Refining a nanobody against a bacterial A/B barrel protein

Our starting design is a nanobody that sits on a largely helical face of its target, a bacterial stress responsive A/B barrel domain protein.

Target: MVNHIVLLKVRANVRPEVVEGLFGELEALRDKIPGITSFTGGPYSGPEGINKGFTHGFIMRFSDAGARDVYMDHPEHEVVKVRLREVLEAGPESLVAFDFEG

Starting nanobody: QVQLVESGGGLVQAGGSLRLSCAASGYSGITGPSGWYRQAPGKERELVAGISRSGSVVYYADSVKGRFTISRDNAKNTVYLQMNSLKPEDTAVYYCAAFDRYDIWGLYWGQGTQVTVSS

Structure prediction before any mutation:
């Protein structure tokens, strides 16, 4: 089982419905790409306020590393990445990806 | 840095065919997934067809299924879009997009090629 955690800095002027739609598209990939076992995501809601500017996050889980690699190369995931880039703060610091087995 | 150059656009009558090519040059070539997008005047850019790095997985928008075929030749760093049975509603600027590997910030776009389908 592979956990793929992504944290995002979405620009302040982006409407919540836009991010909800993108997360819905990510979740829908479970029906299109084999080996995705779960998806969950949403806006930061922590009480400590130590989110370091990250506004949203999601966790996608895969049956194995091979399934994660298929997802990374999949054209339907690619279209979501194009749209996601349009709503993020500019530059590579707006996204952190963290993968681990467990 | 990757440079993407589209070619093969033009004016064609409804029912006709065109083949678009997207050739990559530069550091990595086309080393990740690729796609063809189109943008008609006053509309947002939409994904028309996509292809995985290996070519084993393809995607088509419902509006083009059965008429368009995406393919790639990794030895030539080129992605193709064969467009058959063209309709006036296919009129748009067609853009090639590719990722350098899988990095969201490694996304590159071509300059676009105009496709015009007359009735």
């Amino acid at each position: 089982m592979v956990n793929h955690i992504v944290l995002l800095k979405v620009r302040a002027n982006v409407r919540p419905e836009v991010v909800e739609g993108l997360f819905g598209e990510l979740e829908a990939l479970r029906d299109k790409i084999p080996g995705i076992t779960s998806f969950t995501g949403g806006p930061y809601s922590g009480p400590e306020g130590i989110n370091k500017g990250f506004t949203h996050g999601f966790i996608m889980r895969f049956s194995d590393a091979g399934a994660r690699d298929v997802y990374m190369d999949h054209p339907e995931h690619e279209v979501v990445k194009v749209r996601l880039r349009e709503v993020l703060e500019a530059g590579p610091e707006s996204l952190v990806a963290f993968d681990f087995e467990g | 840095q990757v440079q993407l150059v589209e070619s093969g656009g033009g004016l064609v009558q409804a029912g006709g065919s065109l083949r678009l090519s997207c050739a990559a040059s530069g550091y990595s070539g086309i080393t990740g997934p690729s796609g063809w997008y189109r943008q008609a005047p006053g509309k947002e850019r939409e994904l028309v067809a996509g292809i995985s790095r290996s070519g084993s997985v393809v995607y088509y928008a419902d509006s083009v299924k059965g008429r368009f075929t995406i393919s790639r030749d990794n030895a030539k760093n080129t992605v193709y879009l064969q467009m058959n049975s063209l309709k006036p509603e296919d009129t748009a600027v067609y853009y090639c997009a590719a990722f350098d590997r899988y990095d969201i910030w490694g996304l590159y776009w071509g300059q676009g090629t105009q496709v015009t389908v007359s009735s």

Every structure and change in binding here is predicted, not measured. Numbering is sequential, with no antibody scheme, and residues are the nanobody's unless marked as the target's. CDR1 and CDR2 lie around target D73, P75 and E78, CDR3 reaches across target K81, V82 and R85 to P92, and the framework meets target V79 and V82. Each step is compared with the working design, the best so far.

Problem. S54 grazes target D73, V57 rests on target H74 and P75, and W105 covers target R85, L88 and A90 to P92. Verdict on S54H, V57W and W105D?

Solution. Predicted to be very detrimental. No reliable pose emerges. Losing tryptophan's broad surface may matter, but no substitution can be singled out.

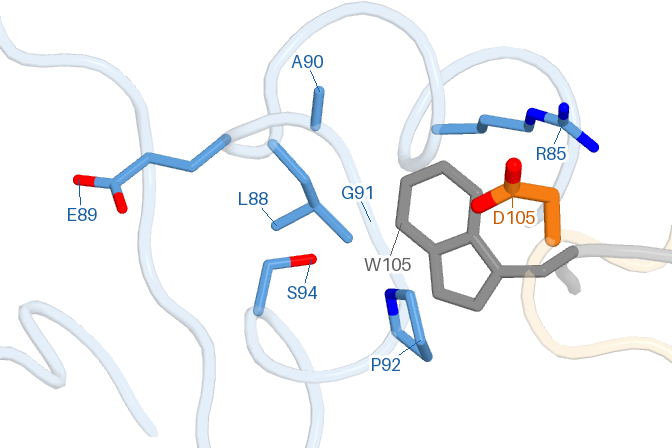
W105D overlaid on the earlier pose, with the old side chain gray, the new one orange, and target residues including R85, L88 and P92 blue. In every panel, a dashed line is a polar contact in that particular model; the text follows the consensus of the predictions, so the two can differ.

Problem. I51 skims target P75, Y102 lies against target M72 and D73 with a backbone hydrogen bond to target K81, and W105 sits as before. Is binding preserved, improved or reduced following I51W, Y102L and W105D?

Solution. Greatly reduced, by prediction, with no dependable pose. Both setbacks share W105D, which makes it a suspect without proving it.

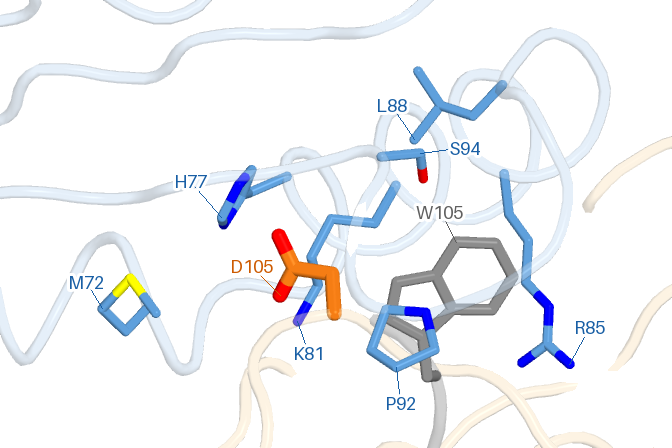
W105D overlaid on the earlier pose, with target K81, R85 and P92.

Problem. G32 only brushes target D73. Could you tell me whether G32E tends to improve or spoil binding?

Solution. It tends to spoil predicted binding, and the pose becomes uncertain. Glutamate may repel target D73, or the loop may need glycine's flexibility.

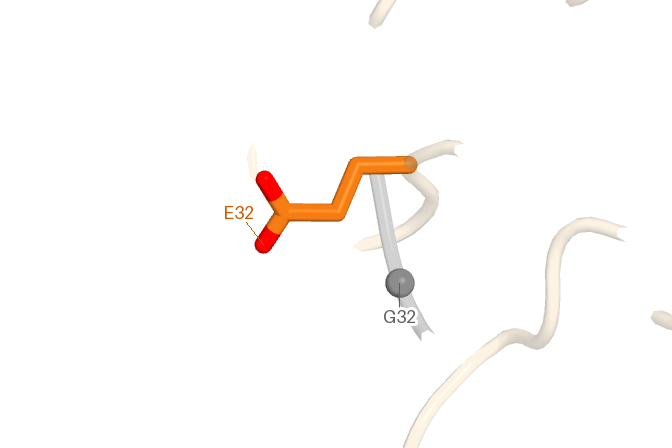
G32E, with no target residue near enough to draw.

Problem. I30 has no lasting contact, V57 rests on target H74 and P75, and L107 on target V82 and R85. Should we expect I30S, V57A and L107E to boost binding?

Solution. Yes, a large boost is predicted, and this becomes the working design. The nanobody shifts: A57 meets target P75 and E76, E107 forms a salt bridge with target R85, and S30 stays free. Y37 gains a hydrogen bond to target E86 and P33 reaches target V82, while some contacts go, including L47's with target V79. A smaller side chain and a complementary charge plausibly allow a better fit, though their shares are unknown.

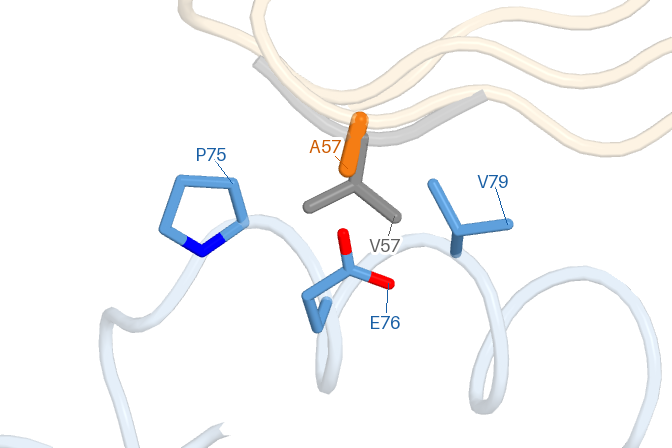
V57A beside target P75, E76 and V79, with the old binder overlaid on the new pose.

Problem. D100 and G106 lack stable contacts. W105 now spans target R85 and L88 to P92, hydrogen bonding to target S94 and the target G91 backbone. Verdict on D100R, W105Q and G106I?

Solution. Beneficial, as computed, and all three are kept. Q105 touches target P92 and L95, while R100 and I106 find no regular partner. These contacts do not explain the gain, although added positive charge may suit the target's acidic patch.

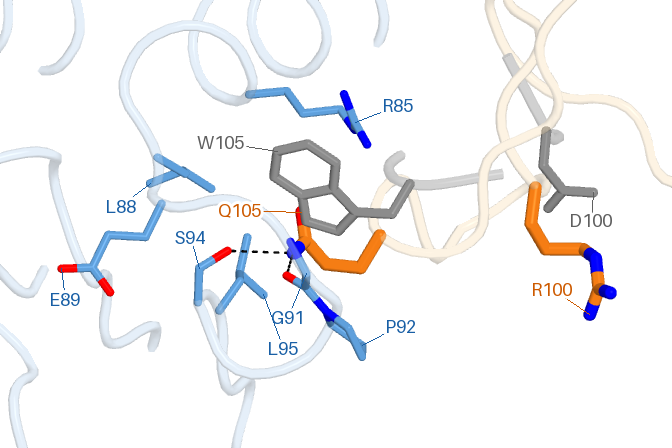
W105Q and D100R, with target R85, P92 and L95.

Problem. P33 presses on target E78 and V82, R53 forms salt bridges with target D73 and E78, and A57 nestles against target P75, E76 and V79. Is binding preserved, improved or reduced following P33A, R53W and A57V?

Solution. Predicted binding is reduced. V57 keeps the same neighbours, but A33 hardly reaches the target and W53 retains only a backbone hydrogen bond to target E78. E107 also loses its salt bridge. Lost charge pairing is a likely cost.

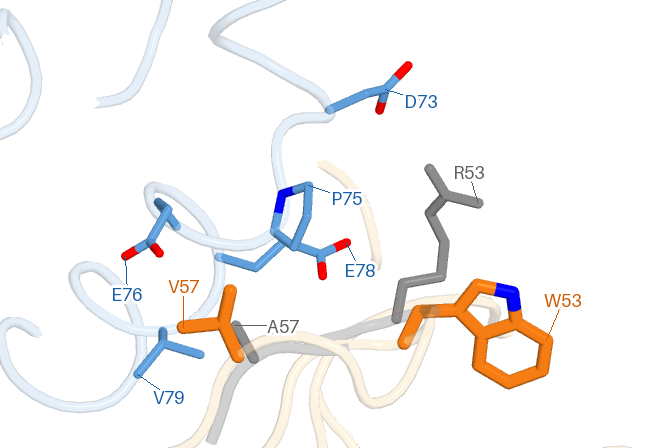
A57V and R53W, with target D73, P75, E78 and V79.

Problem. F99 lies on target V82 and R85, Q105 on target P92 and L95, and E107 pairs with target R85. Would you say F99D, Q105Y and E107Y tend to improve or spoil binding?

Solution. They are expected to spoil it badly. D99 pairs with target R85 and Y105 meets target G91 and P92, but Y107 disengages. Target V82 loses both F99 and P33, suggesting that a relocated salt bridge cannot replace nonpolar cover.

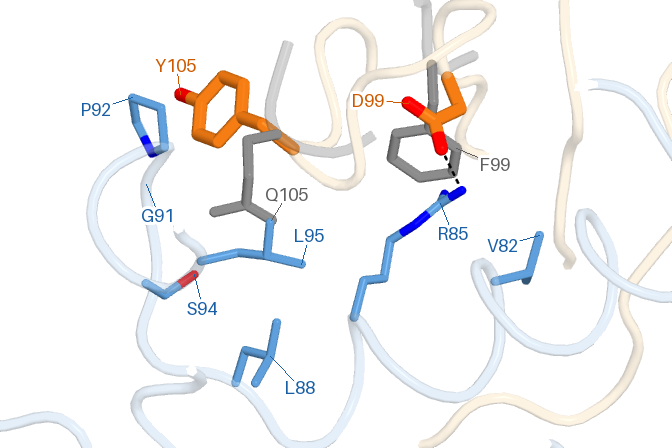
Q105Y and F99D, with target V82, R85 and P92.

Problem. V58 grazes target V79, R101 forms a salt bridge with target D73, and Y102 rests on target M72 and D73, hydrogen bonding to the latter. Should we expect V58H, R101K and Y102E to boost binding?

Solution. No, expect a decline. H58 remains marginal, and K101 and E102 both let go. Lysine may lack arginine's reach, and glutamate probably suits acidic target D73 poorly.

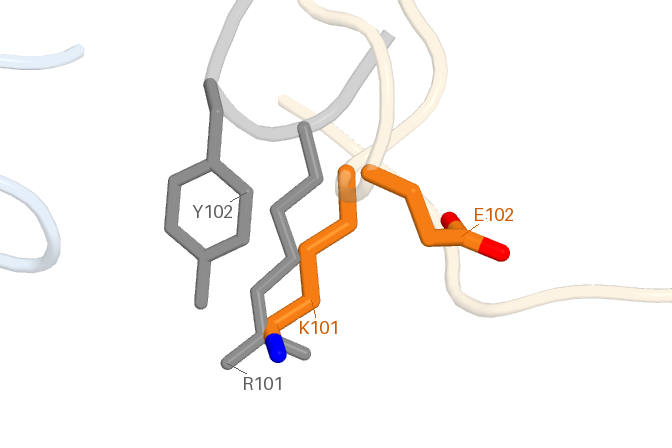
Y102E and R101K, with the old binder overlaid on the new pose and no target residue near enough to draw.

Problem. S54 skims target P75. Verdict on S54T?

Solution. Neutral, by prediction, so serine stays. Threonine makes the same faint contact, and its extra methyl group apparently adds little.

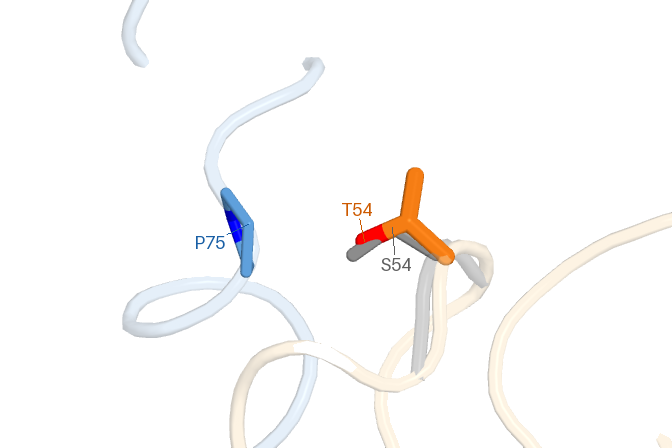
S54T beside target P75.

Problem. I51 lightly touches target V79. Is binding preserved, improved or reduced following I51E?

Solution. Sharply reduced in the prediction, with no trustworthy pose. So faint a contact cannot explain this. Isoleucine here commonly faces the nanobody's core, where a charge could unsettle CDR2.

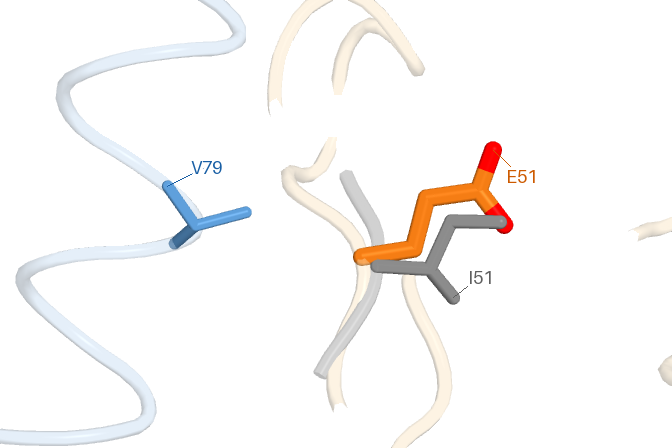
I51E overlaid on the earlier pose, near target V79.

Problem. D103 has no consistent target contact. Could you tell me whether D103T tends to improve or spoil binding?

Solution. It tends to improve modelled binding, and joins the working design. T103 merely brushes target K81, but I104 gains target L95 and I106 gains target R85. Meanwhile Q105 leaves target L95 and E107 loses its salt bridge. The benefit may come indirectly, from CDR3 settling differently.

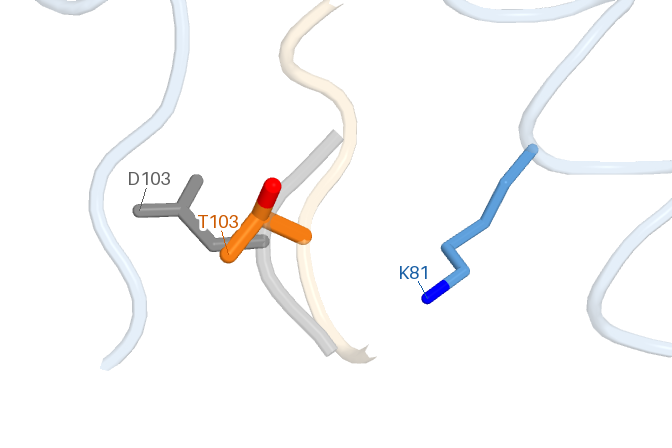
D103T beside target K81.

Problem. R53 pairs with target D73 and E78, Y59 leans on target R83, and T103 brushes target K81. Should we expect R53N, Y59E and T103Q to boost binding?

Solution. No, expect a steep decline. The pose is unresolved, but short, neutral asparagine cannot make arginine's salt bridges, which may contribute.

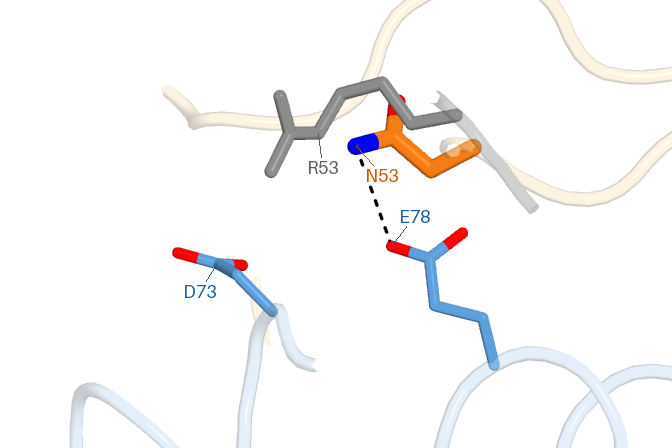
R53N, with target D73 and E78.

Problem. R53 holds those same acids, I104 nests among target K81, L84, R85, L88 and L95, and I106 lies on target R85. Verdict on R53E, I104D and I106D?

Solution. Strongly detrimental, as modelled. E53 brings like charge close to target E78, and D104 leaves its largely nonpolar niche. These costs apparently outweigh new salt bridges from D106 to target R85 and from E44 to target R11.

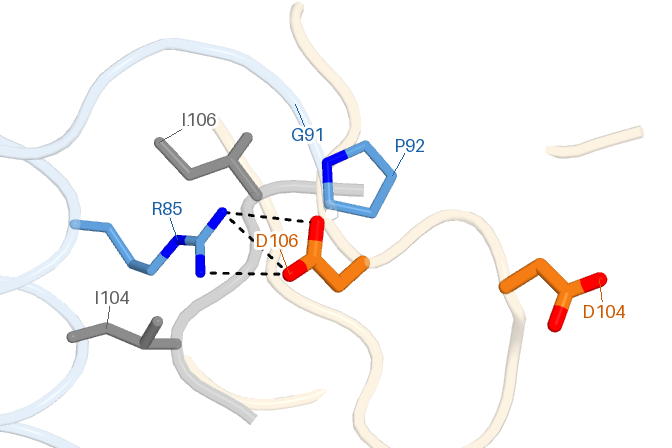
I104D and I106D near target R85, G91 and P92, with the old binder overlaid on the new pose.

Problem. A57 fits against target P75, E76 and V79, R101 pairs with target D73, and Y102 engages target M72, D73 and K81. Is binding preserved, improved or reduced following A57L, R101H and Y102P?

Solution. Computed binding is much reduced, with no convincing pose. Leucine may crowd the helix, histidine is mostly uncharged, and proline could distort CDR3.

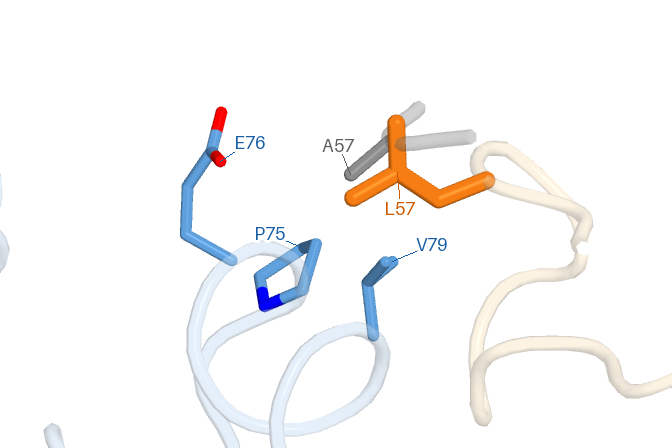
A57L, with target P75, E76 and V79.

Problem. G50 grazes target V79 and V82, S54 skims target P75, and I104 fills its niche by target L84, L88 and L95. Do G50T, S54R and I104Y tend to improve or spoil binding?

Solution. They are predicted to spoil it severely, and the nanobody cannot be placed reliably. All three add bulk, so crowding is a reasonable guess.

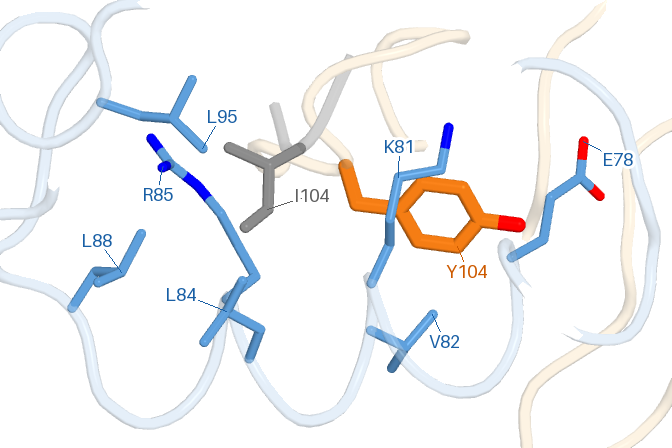
I104Y among target K81, L84, R85, L88 and L95.

Problem. P33 presses on target E78 and V82, Y102 engages target M72, D73 and K81, and Q105 just reaches target P92. Should we expect P33A, Y102G and Q105F to boost binding?

Solution. No, expect a decline. F105 settles on target P92, but A33 and G102 keep only glancing contacts, and R53 loses its bridge to target D73. Removing two rings seems to cost more than the new one returns.

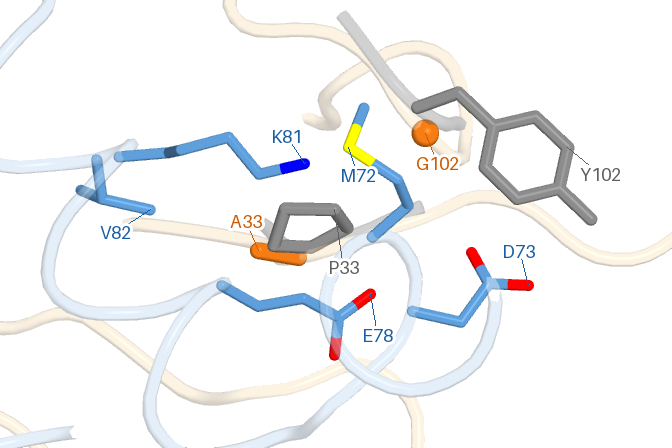
Y102G and P33A, with target M72, D73, E78 and V82.

Problem. S52 sits against target P75 and E78, Y59 against target R83, and I104 in its leucine-lined niche. Verdict on S52L, Y59S and I104L?

Solution. Highly detrimental, by prediction, with no settled pose. L52 may be too large, S59 too small, or L104 poorly shaped, and we cannot tell which.

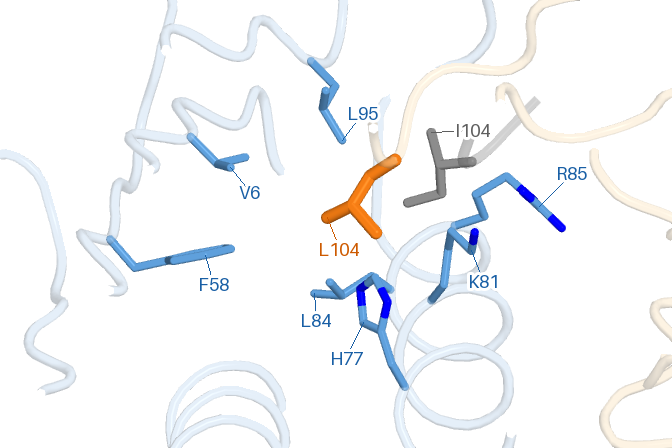
I104L, with target K81, L84, R85 and L95.

Problem. S54 still skims target P75, now with T103 present. Is binding preserved, improved or reduced following S54T?

Solution. Roughly preserved, as computed, and the working design stands. T54 stays peripheral. S52 loses target E78 and Y102 its hydrogen bond to target D73, apparently at little cost.

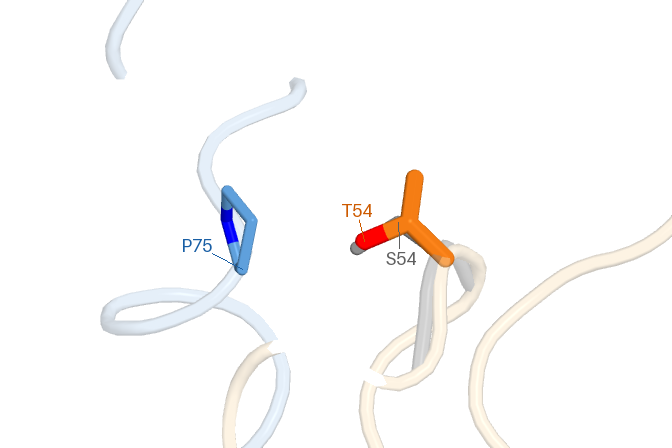
S54T next to target P75.

The best design is that of step 11, carrying I30S, V57A, D100R, D103T, W105Q, G106I and L107E. It is predicted to bind far better than the start, through a confidently modelled interface.

Final nanobody: QVQLVESGGGLVQAGGSLRLSCAASGYSGSTGPSGWYRQAPGKERELVAGISRSGSAVYYADSVKGRFTISRDNAKNTVYLQMNSLKPEDTAVYYCAAFRRYTIQIEYWGQGTQVTVSS

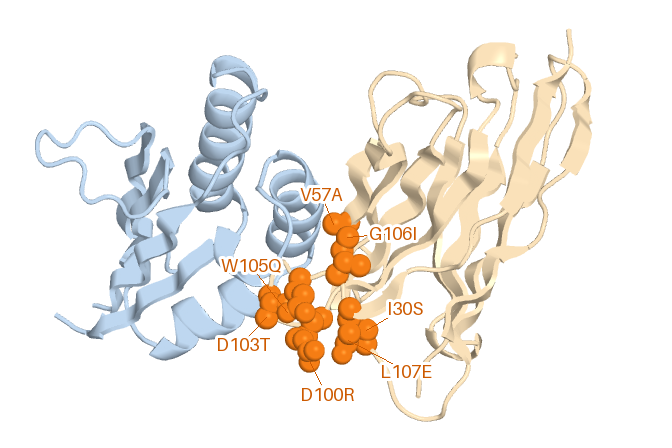
The final complex, with the target pale blue, the binder pale orange and the changed side chains as orange spheres.

What does this target want? The predictions favor arginines at 53 and 101 facing the acidic patch of target D73 and E78, with Y102 against target M72 and D73. They favor nonpolar cover along the helix: P33, L47 and F99 around target V82, I104 among target L84, L88 and L95, and I106 on target R85. Small residues at 52 and 57 suit the surface around target P75, while Y59 and Y37 rest on target R83 and E86. Much of this is inferred from grouped substitutions.

Tested alone, threonine is favored over aspartate at 103, serine and threonine do equally well at 54, and glutamate is disfavored at 32 and 51. The grouped predictions also argue against acids at 53, 99, 102, 104 and 105, bulk at 52 and 57, and giving up nonpolar packing to gain a salt bridge with target R85.